User: The target is ribonuclease Z from Lachnospiraceae.

Target sequence: MKIIVCIDDKNGMMFNHRRQSKDREVRRDMLSYIGHHRLWMNEYSRKQFEAVPKDAQIEVNENFPAFAGDDDYCFIENSIYLLNKNLITEIVIYHWNRIYPSDTKFELDLSEWNLVSQNQFRGFSHEKITREVWKK

Starting minibinder: GGNMTIEELAEFIVALMGEEVRFAVKRGLDDKQEVKDLMLELLGHDEFAEVVKAKGLKTDKEIVEYFYSLYQIAKKIAEEQMAEEEKNQ

Predicted structure:
Amino acid sequence: MKIIVCIDDKNGMMFNHRRQSKDREVRRDMLSYIGHHRLWMNEYSRKQFEAVPKDAQIEVNENFPAFAGDDDYCFIENSIYLLNKNLITEIVIYHWNRIYPSDTKFELDLSEWNLVSQNQFRGFSHEKITREVWKK
Amino acid sequence: GGNMTIEELAEFIVALMGEEVRFAVKRGLDDKQEVKDLMLELLGHDEFAEVVKAKGLKTDKEIVEYFYSLYQIAKKIAEEQMAEEEKNQ
């Protein structure tokens, strides 16, 4: 499976059971990046996606990592702790380029991974958003 | 949040999402539809819908005008904070 995460400058993801942030330009970039690939998420994450392209394949399930195929993307706003990390072949990281309160962090050793692309763009509510793509 | 006054809601937004408000202020956001879209982005769908219901907003015009007023209050708070910070630097 392939994963998509959003993190702050301290690898934070959530605080008090809520995402640190969101941005419509991140959602637009994510849907453009994944193209025709299936995108899995839970209901909490789904609620932030309002208008989507006709061809978007969004799948909603509370246990979505168990159902994602090898070429599917999983949008994960909370901890990746329970994932089988050996099944991950691509990591897409959106950086907020800010520091937010956090009690949940992105914890994956990327030392064996290769940064294969980096793109920066202006958000709707964020001055700069950076997308990184990591592959083994 | 649907029981909050407009002033209390503006204070809440600036307290939790102040960096997003400051960015909107610095880039000169003033289009009413874009302001409504920003307030939806900051509050999220559920909180936004609760405010719409609690304030009895029935039309798109009423929704746009309410959230524009909300943003003007949040903007004023953010501007006062930024001005105070500049004096202390």

All structures and binding effects here are computed estimates that await experimental testing.

In binder helix 1 or elsewhere, I name each edit by its binder position. L38, in helix 2, rests against target F124. Should L38F be considered a gain-of-binding mutant?

Expert: No, it is predicted to lose binding, so the starting design remains the running best. F38 touches target F124 and S125, but the rigid ring may fit this loop less well than leucine.

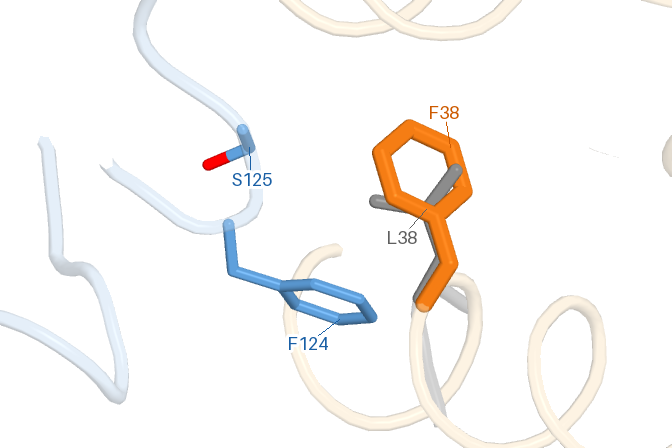
L38F beside target F124 and S125, with the old side chain gray, the new one orange and target residues blue. Dashes in these pictures mark polar contacts in a single prediction; only those that persist from model to model count as bonds in the text.

User: E19, in helix 1, lies against target R98. Verdict on E19D?

Expert: Neutral in the prediction, so it is not kept. D19 still meets R98, and binder E34 gains a salt bridge to target R24. A shorter acid seems adequate here.

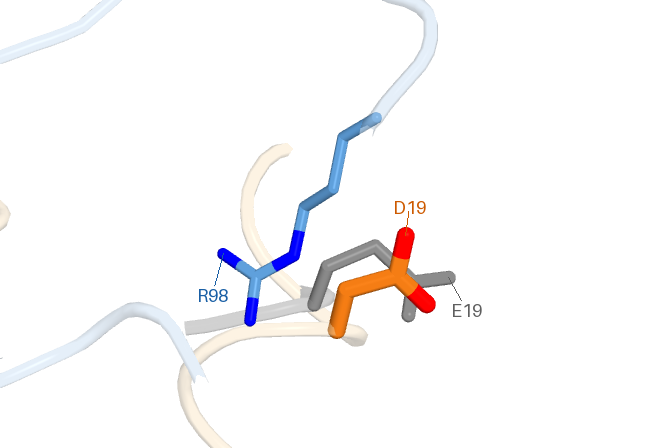
E19D beside target R98.

User: Binder R27, in helix 1, hydrogen-bonds to the backbone of target F124. Is the R27S version better than the running best?

Expert: Yes, it is the better predicted binder and is carried forward. S27 only grazes target R122. Elsewhere, binder L16, E19 and E20 gain contacts with target R18, Y100 and H126, respectively, while binder D37 and D46 lose salt bridges. The benefit may come from this rearrangement more than from serine's own contact.

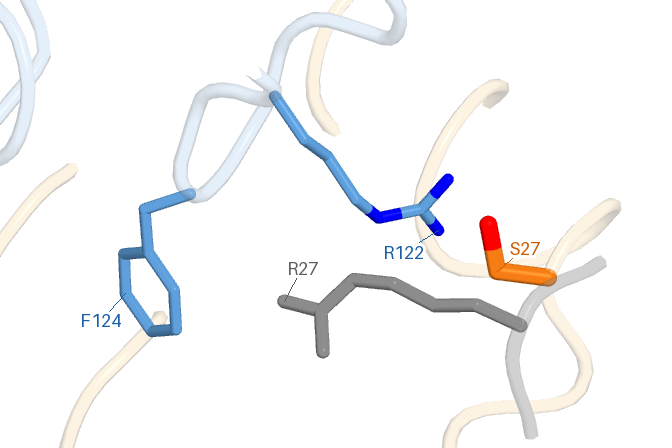
R27S with target R122 and F124.

User: H45, in helix 3, leans on target E50. Does H45D count as a gain of binding?

Expert: No, predicted binding drops sharply. D45 puts a negative charge near E50, which probably repels it. The contacts recently gained by binder L16, E19 and E20 also disappear.

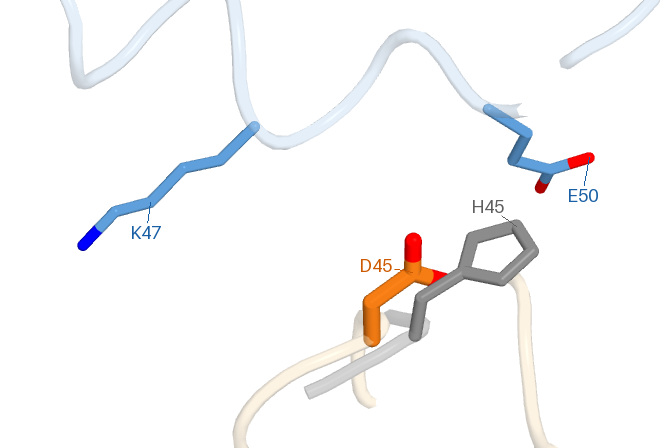
H45D near target K47 and E50.

User: M17, in helix 1, just brushes target S21. Verdict on M17K?

Expert: Detrimental, as modelled. K17 only skims target Q20 and S21, and binder L16, E19 and E20 again lose their new contacts. Lysine apparently finds no firm partner in this pose.

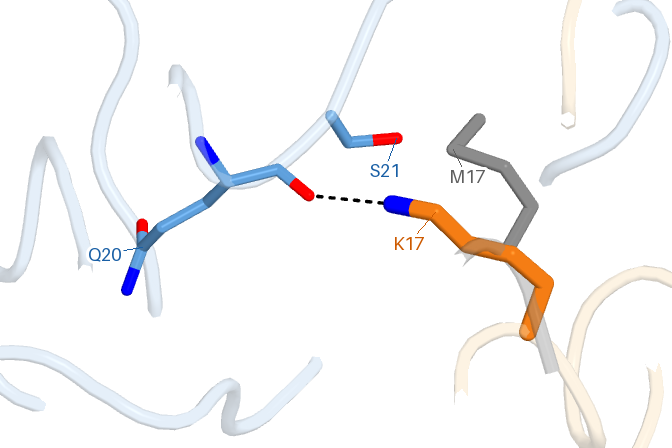
M17K near target Q20 and S21.

User: Binder S27 grazes target R122, L40 in helix 2 has no stable contact, and H45 touches target E50. Does combining S27R, L40N and H45D beat the running best?

Expert: Yes, it is expected to bind better and becomes the running best. Restored R27 bonds to the target F124 backbone, and N40 hydrogen-bonds to target K22. D45 is still near target E50, but now forms salt bridges with target R19 and K22. These positive partners may explain why aspartate is acceptable this time, though no single edit can take the credit.

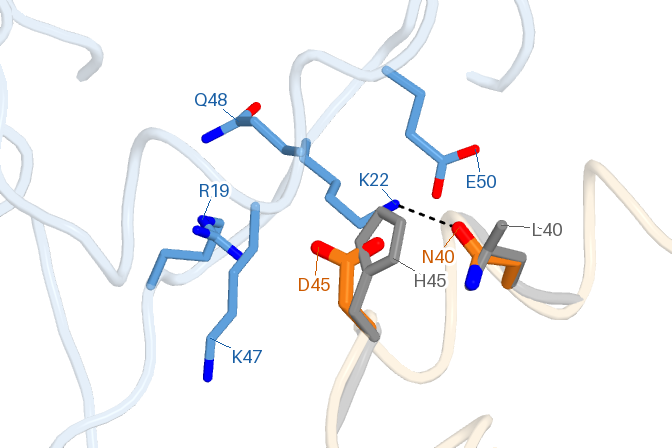
H45D and L40N among target R19, K22, K47, Q48 and E50, with the old binder laid onto the new pose.

User: In this design, binder M17 sits against target Y100. Should M17K be considered a gain-of-binding mutant here?

Expert: Yes, it gains predicted binding and is kept. K17 donates a hydrogen bond to the backbone of target Q20. The preceding edits probably shift the binder enough to give lysine a partner it previously lacked.

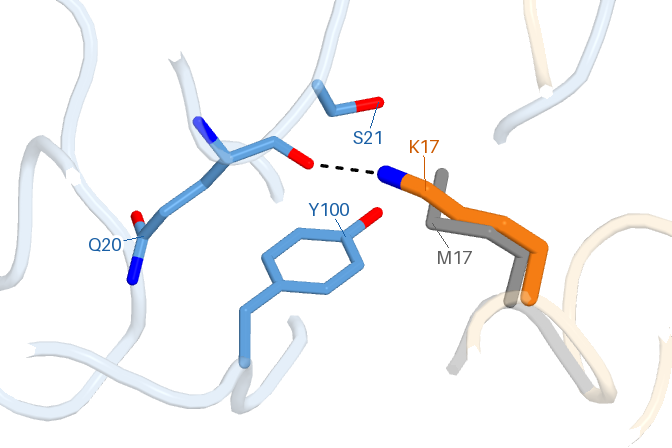
M17K with target Q20, S21 and Y100.

User: F12, in helix 1, makes no lasting contact with the target. Verdict on F12A?

Expert: Computed to be neutral, and not kept. Alanine makes no lasting contact either, so the ring seems to matter little to the interface.

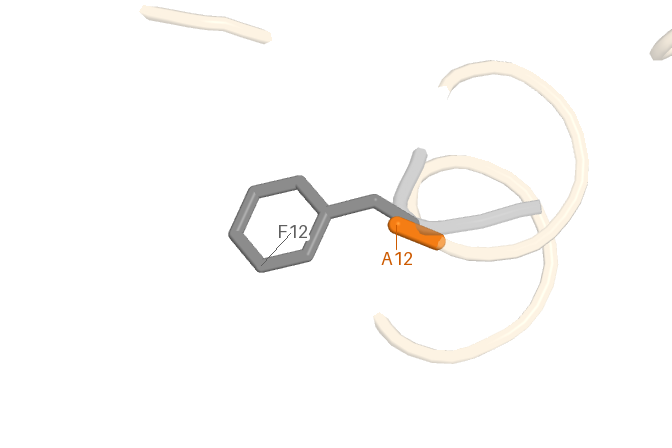
F12A, with no target residue close enough to draw.

User: Binder E19 touches target R98, L38 touches target F124, and E47 in helix 3 forms a salt bridge with target R18. Is the mutant with E19K, L38I and E47W a better binder?

Expert: No, it is predicted to be far poorer. K19 brings a positive charge next to R98, I38 contacts target F124 and S125, and W47 loses R18. Removing two acids that face arginines is a plausible cause, though the effects are not separated.

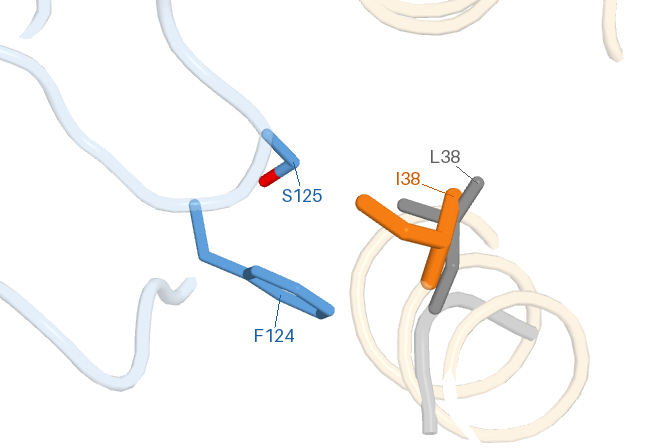
L38I beside target F124 and S125.

User: L16, in helix 1, currently has no consistent target partner. Does L16F gain binding?

Expert: No, modelled binding is about the same, so leucine stays. F16 reaches target P101, but that extra contact apparently adds little.

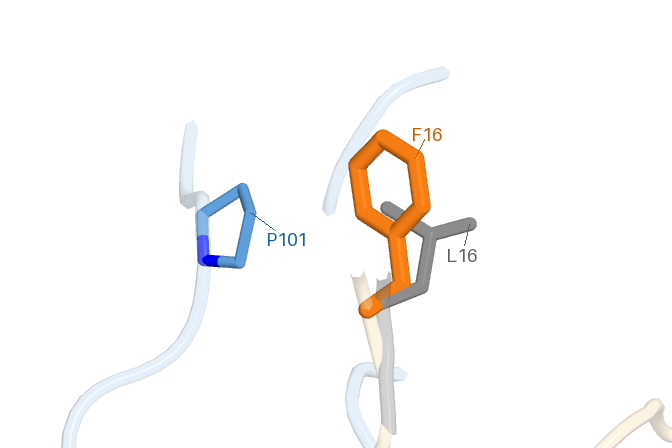
L16F beside target P101.

User: E20, in helix 1, forms a salt bridge with target R98, hydrogen-bonds to target Y100 and touches target S125. Verdict on E20W?

Expert: Strongly detrimental in the prediction. The binder cannot be placed reliably, so there are no new contacts to interpret. A bulky, uncharged indole probably cannot replace glutamate in this polar site.

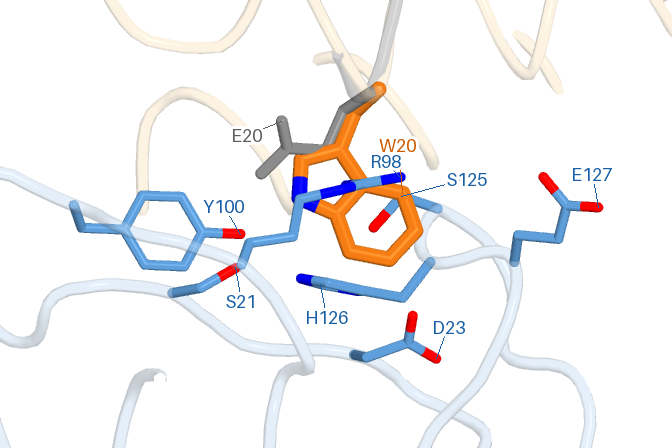
E20W laid onto the earlier pose, with target residues including R98, Y100 and S125.

User: Binder E19 and E20 both meet target R98. E41, in helix 2, forms salt bridges with target K22 and R27 and bonds to the target backbone at D23 and R24. Do E19Q, E20V and E41D together improve on the running best?

Expert: No, expected binding is much poorer. Q19 still touches R98, but V20 loses its salt bridge and hydrogen bond, and D41 retains only target K22. Both charge and reach may matter, although the blame cannot be divided among the edits.

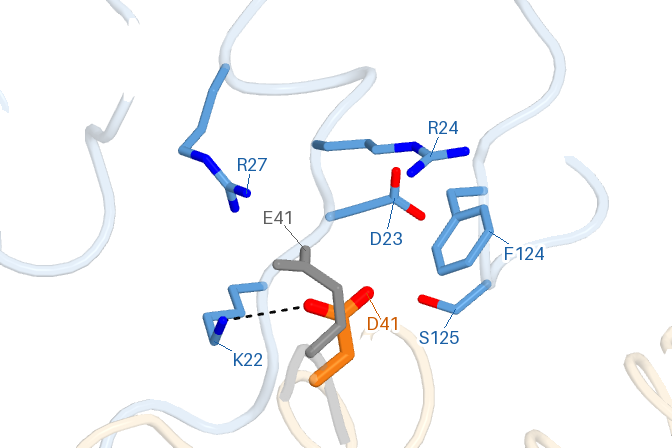
E41D with target residues including K22, D23, R24 and R27.

User: Binder K17 bonds to target Q20, N40 bonds to target K22, and V35 in helix 2 has no stable contact. Is the combination of K17Q, V35I and N40L a gain-of-binding mutant?

Expert: No, the computed loss is large. Q17 and L40 merely brush their former partners, and I35 finds none. Binder D45 also loses its salt bridges to target R19 and K22, which fits the idea that N40 helps position it.

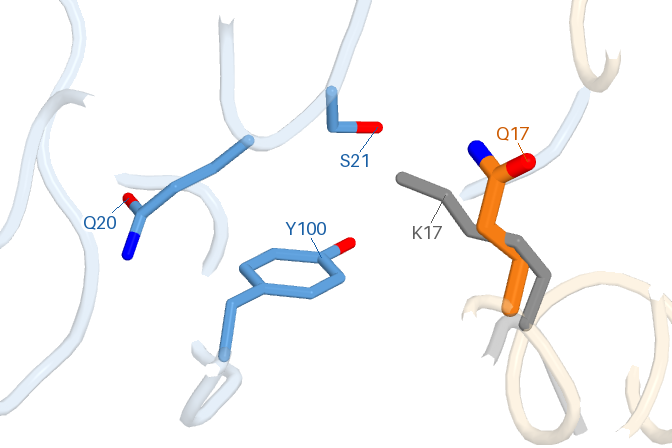
K17Q near target Q20, S21 and Y100.

User: Binder R22, in helix 1, does not steadily engage the target. Verdict on R22K?

Expert: Predicted neutral, so arginine stays. Lysine preserves the charge and is likewise unengaged, which probably explains the result.

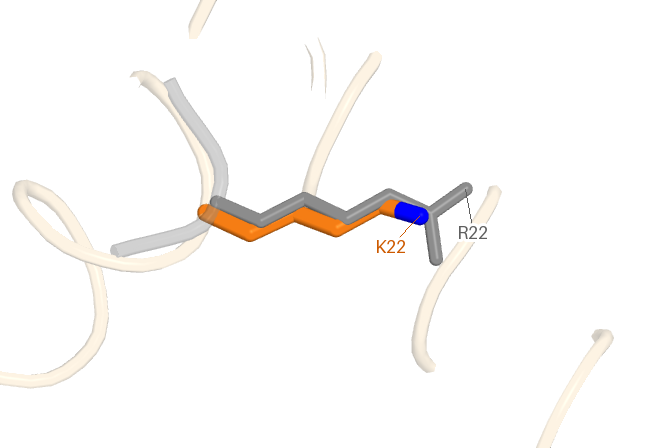
Binder edit R22K, with no target residue near enough to show.

User: F23, in helix 1, lies along the target loop from R122 to E127. Is the F23K version the better binder?

Expert: No, it is modelled as far poorer. K23 hydrogen-bonds to the backbone of target G123 and H126 and still touches S125 through E127. Those bonds apparently cannot make up for a broad aromatic face against the loop.

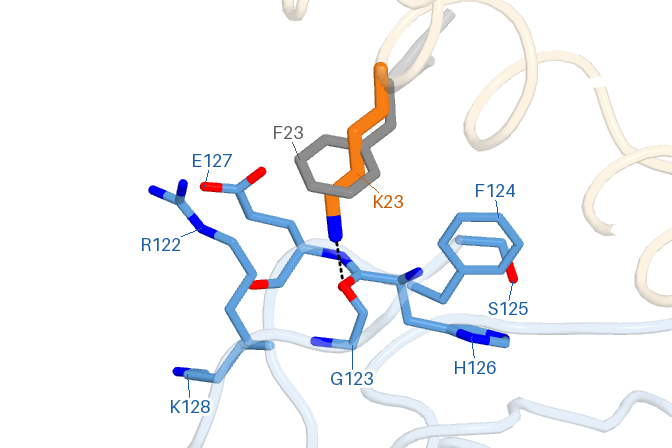
F23K along target residues R122 through K128.

User: Binder R27 rests on target F124 and bonds to its backbone. Should R27K count as a gain of binding?

Expert: No, the predicted effect is neutral, and it is not adopted. Lysine keeps the backbone hydrogen bond, suggesting that either long, positive donor serves.

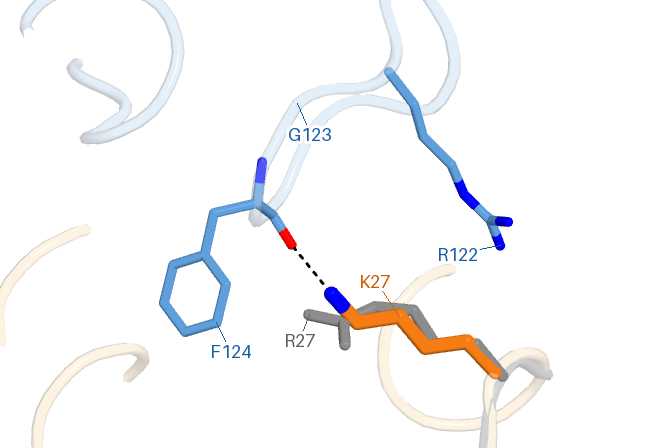
R27K with target R122, G123 and F124.

User: Binder F23 covers the target's R122 to E127 loop, N40 bonds to target K22, and D46 in helix 3 pairs with target K47. Verdict on F23T, N40D and D46Y together?

Expert: Severely detrimental, as computed. T23 touches only target E127, D40 sits near the like charge of target E50, and Y46 trades its salt bridge for contact with target Y44. Any of these could contribute.

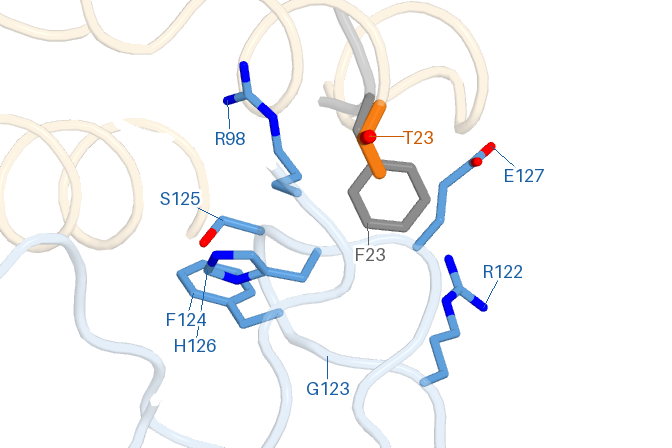
F23T with target R98 and R122 through E127.

User: Binder E20 engages target R98 and Y100, L38 touches target F124, and E41 holds target K22 through R24 and R27. Does the mutant with E20Q, L38H and E41I outdo the running best?

Expert: No, it is expected to bind far worse, and no dependable bound arrangement emerges. Neutralizing two well-connected glutamates is a likely cause, though a polar histidine at 38 may also hurt.

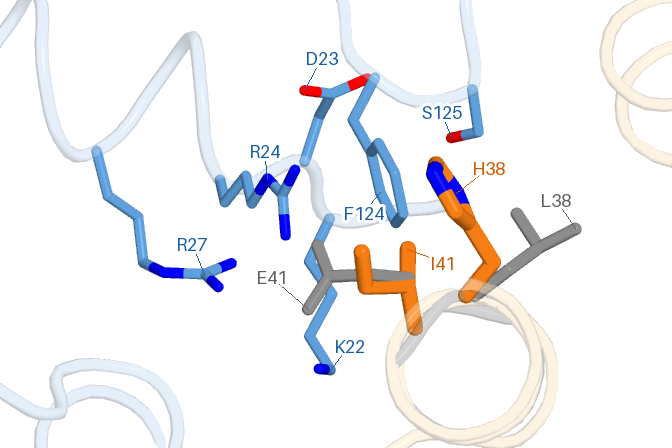
E41I and L38H laid onto the earlier pose, with target residues including K22, R24, R27 and F124.

User: E34, in helix 2, forms a salt bridge with target R24. Is E34A a gain-of-binding mutant?

Expert: No, predicted binding falls steeply, and the binder's placement becomes uncertain. The salt bridge may help anchor this pose, but earlier designs dock without it, so that contact does not fully explain the loss.

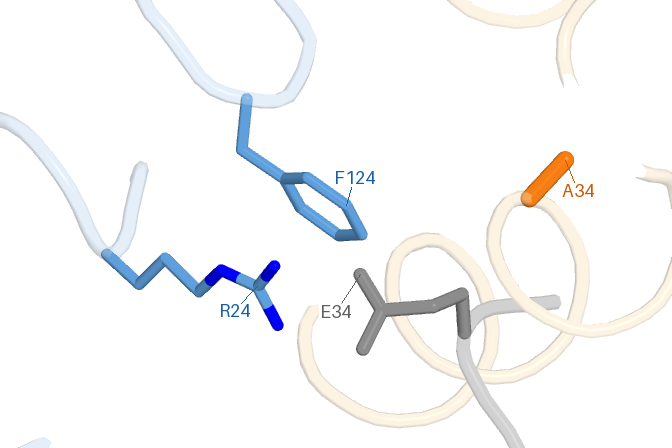
E34A laid onto the earlier pose, beside target R24 and F124.

User: Which design is best overall, and what does this target want from a binder?

Expert: The best carries M17K, L40N and H45D, with binder R27 restored, and is predicted to bind far better than the start, with a confidently modelled interface.

Final sequence: GGNMTIEELAEFIVALKGEEVRFAVKRGLDDKQEVKDLMNELLGDDEFAEVVKAKGLKTDKEIVEYFYSLYQIAKKIAEEQMAEEEKNQ

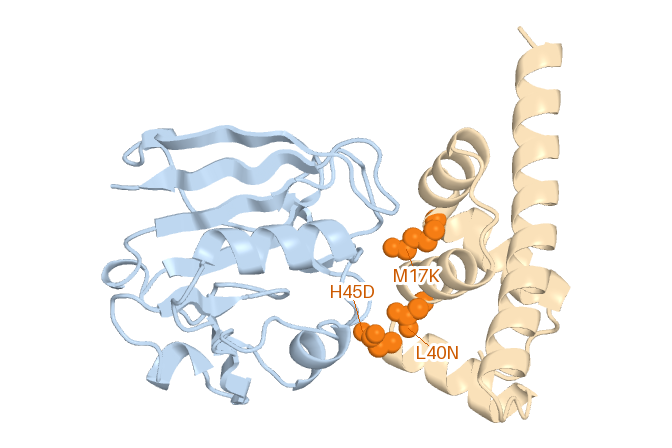
The final complex, with the target pale blue, the binder pale orange and side chains that differ from the start as orange spheres.

The predictions favor acids facing the target's positive residues: binder E20 at target R98, E34 at target R24, and E41 at target K22 and R27, though E41 is altered only alongside other edits. Binder D37, D46 and E47 add further salt bridges. Against the target loop around F124, they favor an aromatic ring at binder position 23, leucine at 38 and, in the final pose, arginine or lysine at 27.

Binder K17, N40 and D45 are favored as a set, offering hydrogen bonds and salt bridges to target R19 through K22. Context matters, since K17 and D45 each lower predicted binding when added alone to the design with S27 and L40.

The edits tried at binder positions 12, 16 and 22 make little difference. The predictions argue against extra bulk at 20 or 38, losing the ring at 23, removing the anchoring acids, and placing like charges together without a compensating partner.